Student: Which surface of the target does this binder cover? The target is a nitroreductase domain-containing protein from Actinomycetota: MGEKGAAGDNISFLLSLRAVREFRPDPVPEKVIGDILEVARLSGSASNKQPWEFVVVRDLATLRALAAVKGYAYHLKDAPLGIVPVMAGEREEQESYDEGRLCERIMLAAKAHGVGSSIGWFVGGGVAEVKELLGIPQQRRVRSAISLGYPDRAARRRRGAPARKPLSEIVHEERYG

The starting design is a 69-residue minibinder: GLSEEEKQALVEALEKVLAKLQHVMDTTDDDEDYQAVAKELEALKKIYEEEGGTQEAKEWIFALEHAIN

Co-folded model of the target and the binder:
């Protein structure tokens, strides 16, 4: 594979990422999970604080309990794998920025193995419930969970990518305007 | 600003948007149905942006924006 055509293939790969919320029941292999977590581990963070830990959930009953928590993480209910980022809980703005970078890397690493993924979000008292379910300390920040699994192509009836503004509307040369 | 009752009503309205989205996701392939839900969310976001609301309302808006796309 090497570097020949690599830029074109890599760009096509990046362009192809889209949320997948319907999954086959096949387990995600441990080697694939390891690759995903290694990519997550090496994410950049403010001052190299690395303010993240991960709860990796394979148990179906736990995934279904998480899917029922107040918020929107329903796609976990039939996912073979969930990953819940646990942020330090110290610097909200920086941790939110770092979490966004981290989650995109997880989704891309999964896609590299043909594994689909989507992000869910917990709301209000649901956050406390997730922490209780997973044994996460109260002071840590939990806001999202990533569902992961091989896409269920037979169930693909939802619209794909939403429309995007053309580059001419969003790119400004040298100065805004 | 919103009264305490109006702030809670905003949260409840956002919860209803989730219920509508779940129904649409369970029953239809139609982009028009998703767009109708997105329009309702946008109206509630505008109220939040102009009048304020609770932290829970803010969190619901984040969750719903991710869920619709």
């Amino acid at each position: 594979m090497g570097e020949k055509g690599a830029a074109g293939d890599n760009i096509s790969f990046l362009l192809s990422l889209r949320a997948v919320r319907e999954f086959r029941p096949d387990p995600v292999p441990e080697k694939v999970i390891g690759d995903i977590l290694e990519v997550a581990r090496l994410s950049g963070s403010a001052s190299n604080k690395q303010p993240w830990e991960f709860v990796v959930v394979r148990d179906l009953a736990t995934l279904r309990a998480l899917a029922a928590v107040k918020g929107y993480a329903y796609h976990l209910k039939d996912a073979p794998l969930g990953i819940v980022p646990v942020m330090a809980g110290e610097r909200e703005e920086q941790e939110s920025y770092d979490e966004g970078r981290l989650c995109e890397r997880i989704m891309l690493a999964a896609k590299a193995h043909g594994v689909g993924s989507s992000i869910g979000w917990f709301v209000g008292g649901g956050v406390a419930e997730v922490k209780e379910l997973l044994g996460i300390p109260q002071q840590r920040r939990v806001r999202s969970a990533i569902s992961l699994g091989y896409p269920d192509r037979a169930a693909r009836r939802r619209r794909g990518a939403p429309a995007r503004k053309p580059l001419s509307e969003i790119v400004h040369e040298e100065r805004y305007g | 600003g919103l009264s305490e009752e109006e702030k809670q009503a905003l949260v409840e309205a956002l919860e209803k948007v989730l219920a509508k989205l779940q129904h649409v996701m369970d029953t239809t392939d139609d982009d028009e149905d998703y767009q109708a839900v997105a329009k309702e969310l946008e109206a509630l976001k505008k109220i939040y942006e102009e009048e304020g609301g609770t932290q829970e309302a803010k969190e619901w808006i984040f969750a719903l924006e991710h869920a619709i796309n």

Tutor: It covers a patch made mostly of loops, with the target's aromatic Tyr72, Tyr74 and Trp121 alongside its positively charged Arg21, Lys70 and Arg157. All structures and outcomes here are computed predictions, and none comes from an experiment.

Student: The first round is L18W. The binder's Leu18, in helix 1, rests against the target's Tyr72. What happens?

Tutor: The calculation strongly disfavors it and finds no reliable placement for the binder. Tryptophan may be too bulky for the space beside Tyr72.

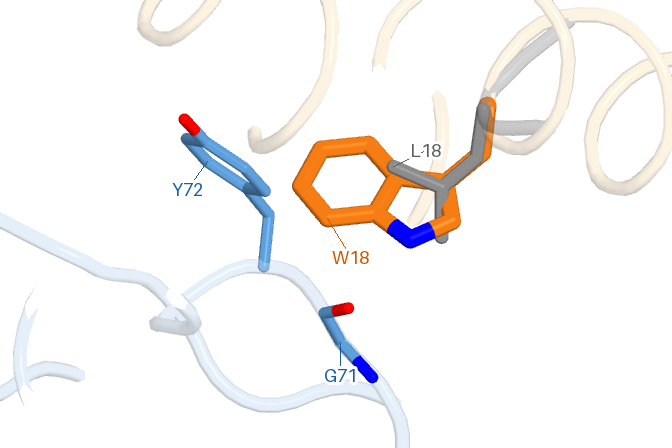
L18W laid onto the earlier design's pose, with the old side chain gray, the new one orange, and target Gly71 and Tyr72 blue. Only one of the repeated predictions is pictured each time, with dashes for its possible hydrogen bonds; the text goes by what most predictions agree on, which may be fewer bonds.

Student: What about W60Y? Trp60, in the binder's helix 3, lies against target Lys70, Gly71 and Val123.

Tutor: It is heavily disfavored, and the binding geometry becomes uncertain. Tyrosine is still aromatic, but its single ring probably cannot span that patch as the larger indole does.

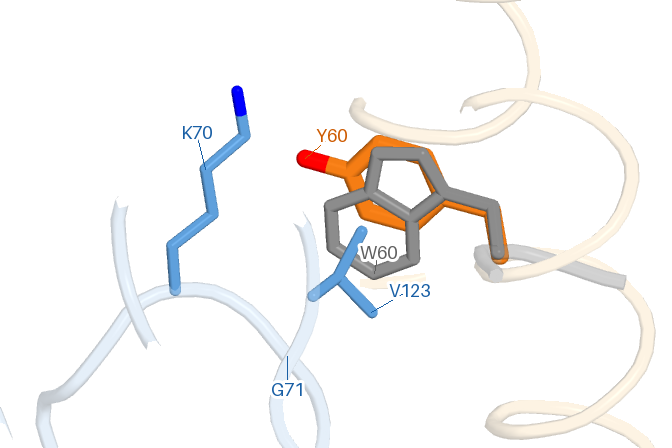
W60Y beside target Lys70, Gly71 and Val123.

Student: And M25S+A63S? Met25 in helix 1 contacts target Tyr72, while Ala63 in helix 3 grazes target Trp121 and Val123.

Tutor: The pair is disfavored by a wide margin, with no dependable model of the complex. Small polar serines may suit these hydrophobic neighbors poorly, though either substitution could be responsible.

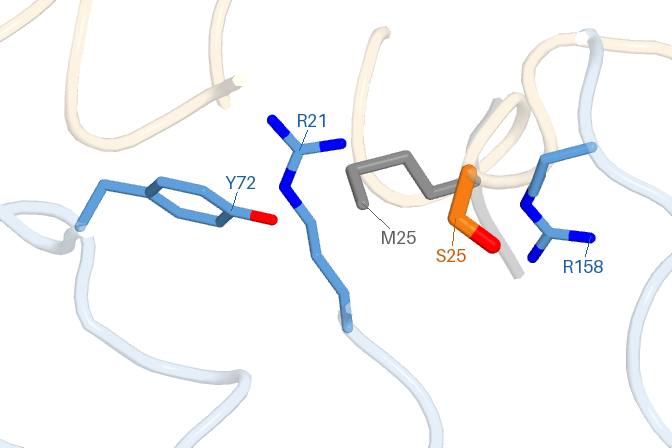
M25S laid onto the earlier design's pose, with target Arg21, Tyr72 and Arg158.

Student: F62A changes a helix 3 residue that leans on target Trp121. How does it fare?

Tutor: The calculation strongly disfavors it and cannot place the binder with confidence. A methyl group presumably cannot replace the contact between two aromatic side chains.

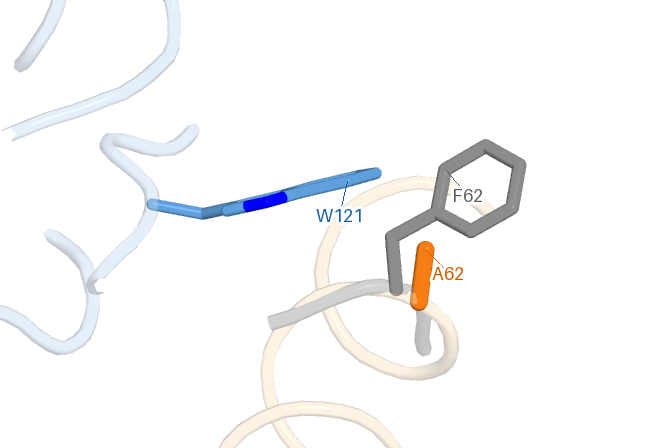
F62A next to target Trp121.

Student: In T28Y+A63L, the binder's loop residue Thr28 has no consistent target partner, and Ala63 brushes target Trp121 and Val123. What follows?

Tutor: This is also strongly disfavored, leaving no trustworthy pose. Leucine might crowd the interface at position 63, but the tyrosine's effect cannot be separated out.

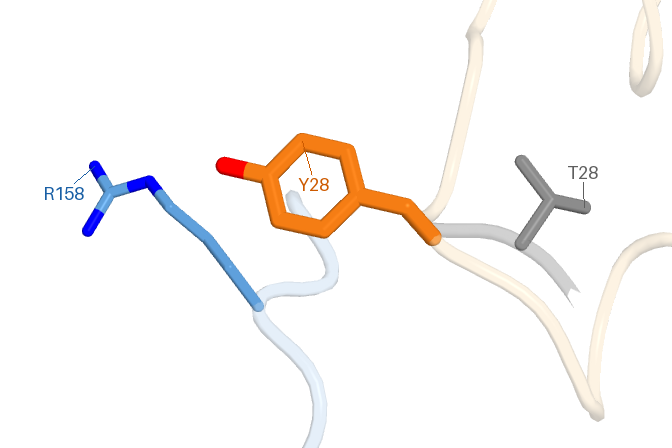
T28Y with target Arg158.

Student: E51H+W60Y pairs Glu51 in helix 2, which has no lasting target contact, with the tryptophan on target Lys70, Gly71 and Val123. The result?

Tutor: It is heavily disfavored, and the placement is again uncertain. W60Y alone does the same, so it is the likely cause. The starting sequence remains the working design.

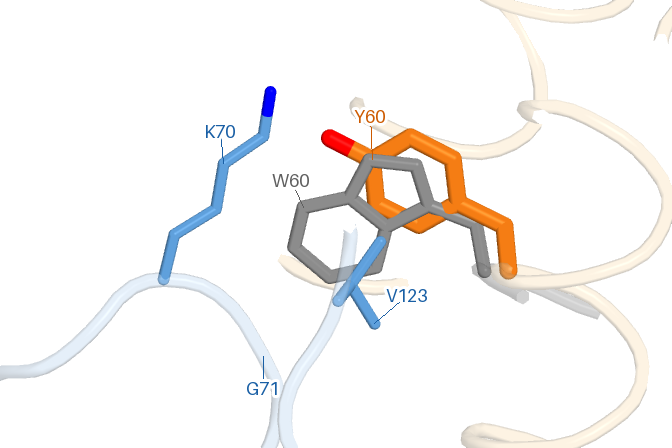
W60Y among target Lys70, Gly71 and Val123.

Student: Next is L18A+Y34I. Leu18 sits on target Tyr72, and Tyr34 in helix 2 has no regular contact with the target.

Tutor: The calculation strongly favors this pair, which becomes the working design. Ala18 only skims Tyr72, but the binder's Leu21 and Gln22 now settle against it, with a backbone hydrogen bond between Gln22 and Tyr72. Binder Asp29 loses its packing against target Arg157. A smaller residue at 18 may let helix 1 seat better, although Ile34, still without a target partner, could also contribute.

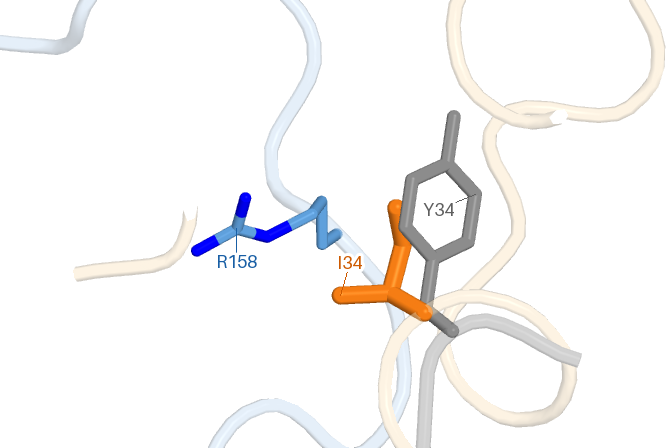
Y34I with target Arg158.

Student: From there, what does A18M+M25W do? Ala18 skims target Tyr72, and Met25 now touches target Arg21, Tyr72 and Tyr74.

Tutor: It is strongly disfavored. Met18 reaches Tyr72, and Trp25 meets Arg21 and Tyr72, but the binder's Leu21 and Gln22 lose their hold on Tyr72. The added bulk plausibly props the helix away.

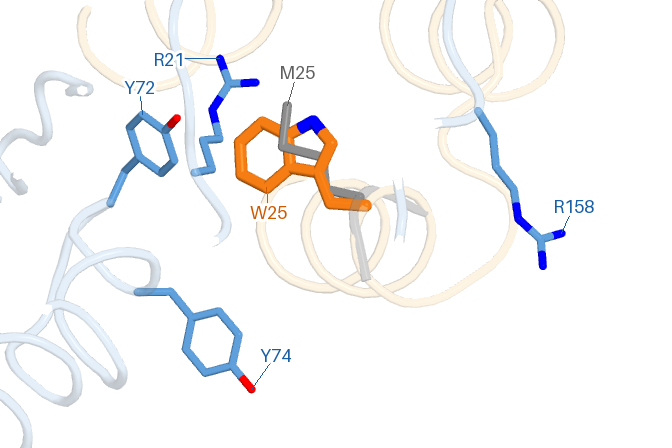
M25W with target Arg21, Tyr72, Tyr74 and Arg158.

Student: And M25H alone, replacing that same methionine against target Arg21, Tyr72 and Tyr74?

Tutor: This substitution is favored and carried forward. His25 lies against Arg21 and Tyr72 and hydrogen-bonds to both. Binder Leu21 gains a backbone hydrogen bond with Tyr72, while binder Asp29 loses a salt bridge to target Arg156. A compact polar ring seems to suit neighbors that offer both flat surfaces and hydrogen-bonding groups.

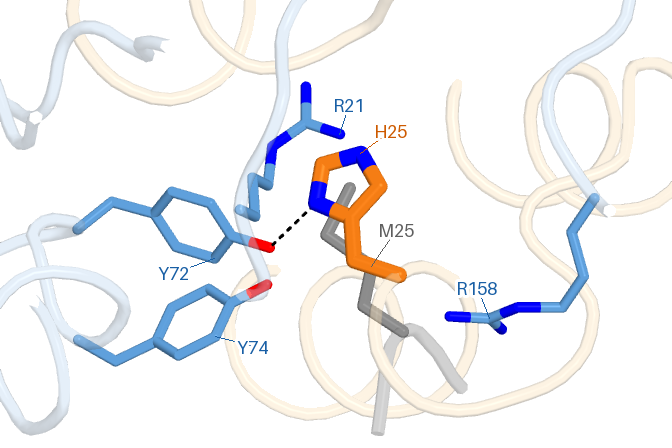
M25H with target Arg21, Tyr72, Tyr74 and Arg158.

Student: What of H23E? His23 is in helix 1 and makes no persistent target contact.

Tutor: The calculation is essentially indifferent, so the working design keeps His23. Glutamate finds no partner either, which probably explains why the charge matters little.

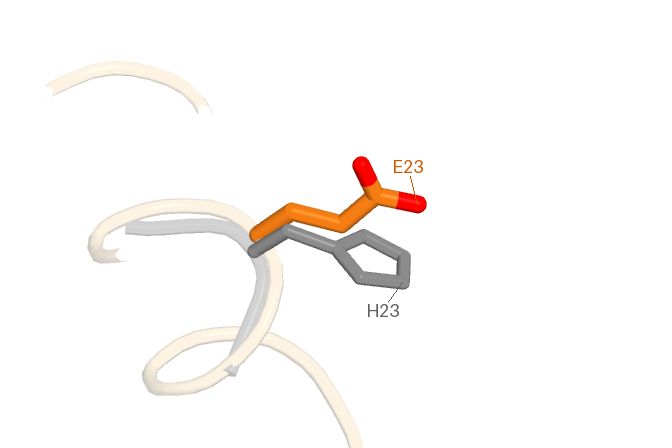
H23E, with no target residue close enough to draw.

Student: Consider H25D+A67H. His25 bonds to target Arg21 and Tyr72. Ala67, in helix 3, touches target Tyr72 and Trp121 and has a backbone hydrogen bond with Arg21.

Tutor: That pair is disfavored by a large margin. Asp25 hydrogen-bonds with target Tyr72, Tyr74 and Arg156 and forms a salt bridge to Arg159, but leaves Arg21. His67 engages Arg21 and Tyr72 but not Trp121. Binder Leu21 loses its hydrogen bond, and Trp60 its contact with target Lys70. The new polar links apparently do not repay those losses.

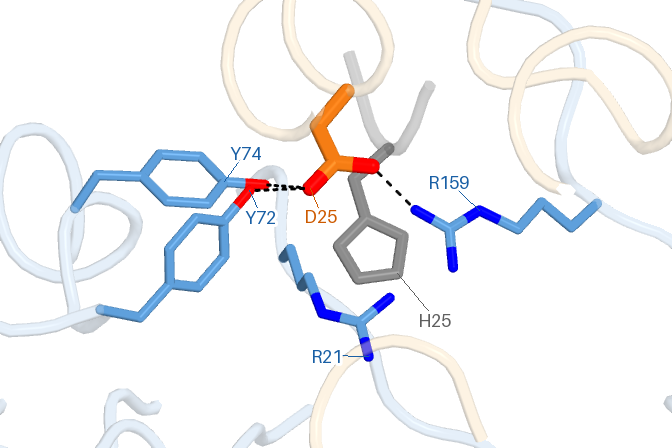
H25D with target Arg21, Tyr72, Tyr74 and Arg159.

Student: How about H25Y+F62M, changing the histidine on target Arg21 and Tyr72 and the phenylalanine on target Trp121?

Tutor: The calculation disfavors it. Met62 retains Trp121, and Tyr25 keeps Arg21 but not Tyr72. The binder's Leu21 and Gln22 each lose an interaction with Tyr72, although Ala18 gains one and His66 reaches target Ile119. Tyrosine may be too long here, but the methionine could share the cost.

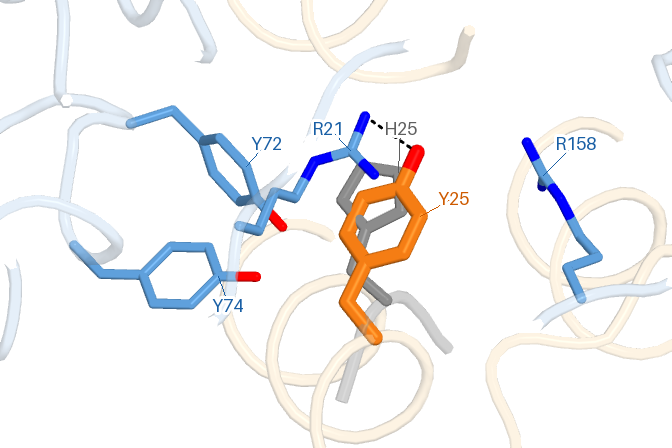
H25Y with target Arg21, Tyr72, Tyr74 and Arg158.

Student: In D26E+D29Y, Asp26 in helix 1 sits near the similarly charged target Glu22, and Asp29 in the loop now forms a salt bridge with target Arg159. What is predicted?

Tutor: The pair is favored, and both substitutions join the working design. Glu26 lies along target Tyr74 and forms a salt bridge with target Lys77. Tyr29 hydrogen-bonds to the target's Arg21 and rests on its Arg157 and Arg158, while binder Asn69 meets target Pro162. The longer acid may trade repulsion for attraction, and aromatic rings sit well against arginines, but neither effect is isolated.

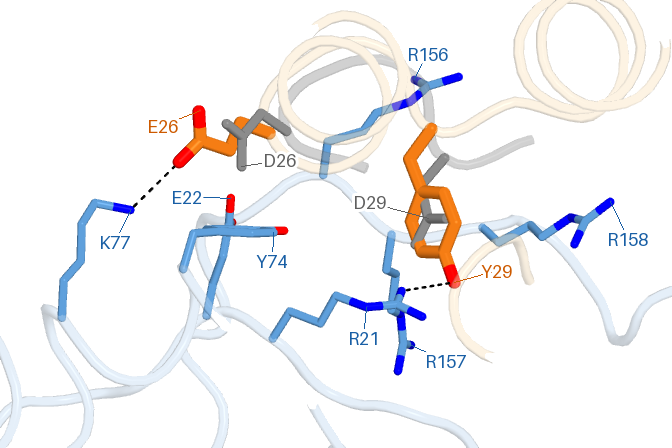
D26E and D29Y with target Arg21, Glu22, Tyr74, Lys77, Arg157 and Arg158.

Student: What does E26H+A63L give? Glu26 holds target Tyr74 and Lys77, and Ala63 now sits against target Trp121.

Tutor: The calculation strongly disfavors it. His26 gives up the salt bridge for hydrogen bonds with target Glu22 and Arg156, and Leu63 touches target Gly71, Tyr72, Trp121 and Val123. The binder shifts, and its Phe62, Leu64 and Asn69 lose contact with Trp121, Tyr72 and Pro162, respectively. Leucine may act as a wedge, consistent with its earlier round, though it never appears alone.

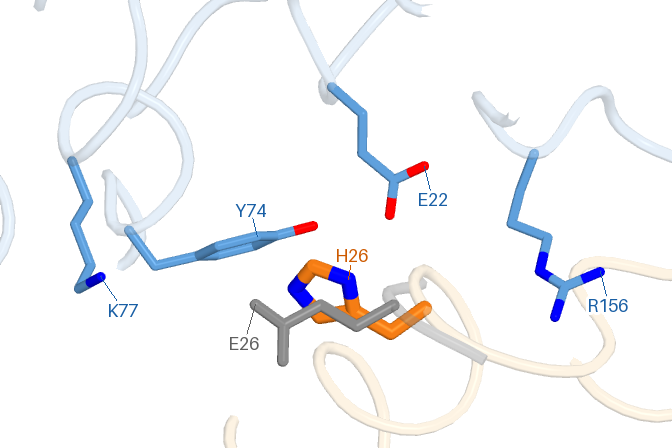
E26H with target Glu22, Tyr74, Lys77 and Arg156.

Student: And Q22G+I34M? Gln22 contacts target Tyr72 and Tyr74, while Ile34 has no stable partner on the target.

Tutor: This one is disfavored. Gly22 keeps the backbone hydrogen bond but loses the packing against both rings, binder Leu64 leaves Tyr72, and Met34 gains no contact. The missing side chain is a likely cause, and glycine also tends to destabilize helices.

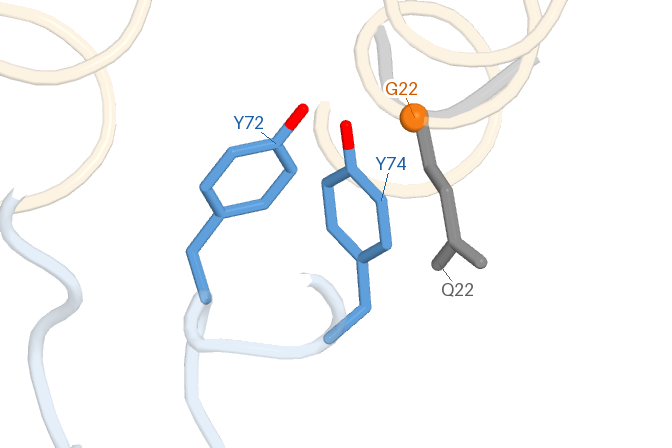
Q22G beside target Tyr72 and Tyr74.

Student: What about L21I+Q22I? Both old residues touch target Tyr72 and have backbone hydrogen bonds with it, and Gln22 also meets Tyr74.

Tutor: The calculation disfavors the pair. The isoleucines preserve the packing, but both hydrogen bonds disappear. Binder Glu26, Thr27 and Tyr29 pick up target Arg156, while Asn69 leaves target Pro162. Branching close to the backbone may disturb the helix's approach to Tyr72.

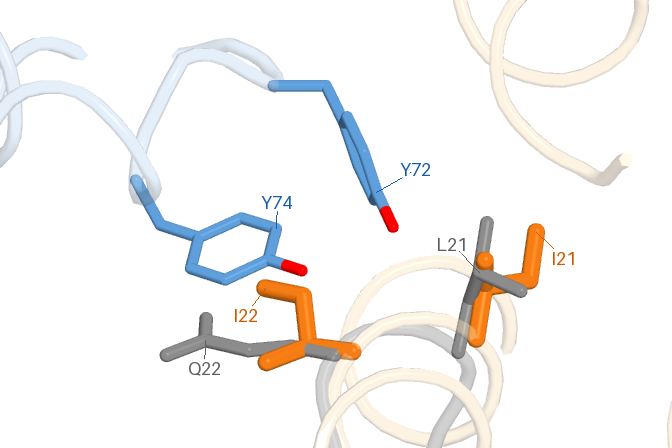
L21I and Q22I beside target Tyr72 and Tyr74.

Student: How does L21R fare, replacing that leucine on target Tyr72?

Tutor: It is heavily disfavored. The new arginine still touches Tyr72 but lacks the backbone hydrogen bond. Binder Gln22 stops packing against Tyr72, and His25 and Tyr29 lose interactions with the target's own Arg21. A long, positive side chain probably fits poorly near this arginine-rich surface.

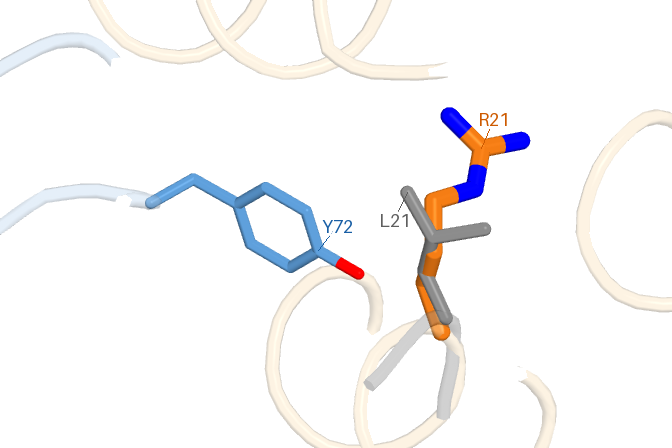
L21R beside target Tyr72.

Student: Which design comes out best overall?

Tutor: The one carrying L18A+M25H+D26E+D29Y+Y34I. The calculation strongly favors it over the start and models its interface with confidence. Its sequence is: GLSEEEKQALVEALEKVAAKLQHVHETTYDDEDIQAVAKELEALKKIYEEEGGTQEAKEWIFALEHAIN

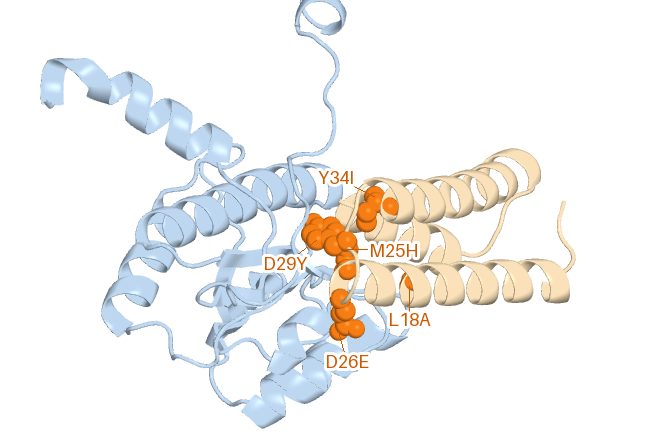
The whole final complex, with the target pale blue, the binder pale orange, and side chains that differ from the start as orange spheres.

Student: So what does this target want from a binder?

Tutor: The predictions favor a close fit around target Tyr72, supplied by the binder's Leu21 and Gln22 with their backbone hydrogen bonds, a compact polar ring at 25, and Leu64 and Ala67. They favor, as a pair, glutamate at 26 reaching target Lys77 and tyrosine at 29 among the target's arginines. On helix 3 they prefer tryptophan at 60 over target Lys70, Gly71 and Val123, and phenylalanine at 62 against target Trp121. Binder Glu56 and Glu59 add modelled polar links to target Lys70 and Gly124, though neither is varied.

The predictions argue against bulk at 18, arginine at 21 and shrinking the aromatics at 60 and 62. Less certainly, because the evidence comes from paired substitutions, they favor keeping alanine at 63 and 67 and avoiding glycine at 22 or isoleucines at 21 and 22.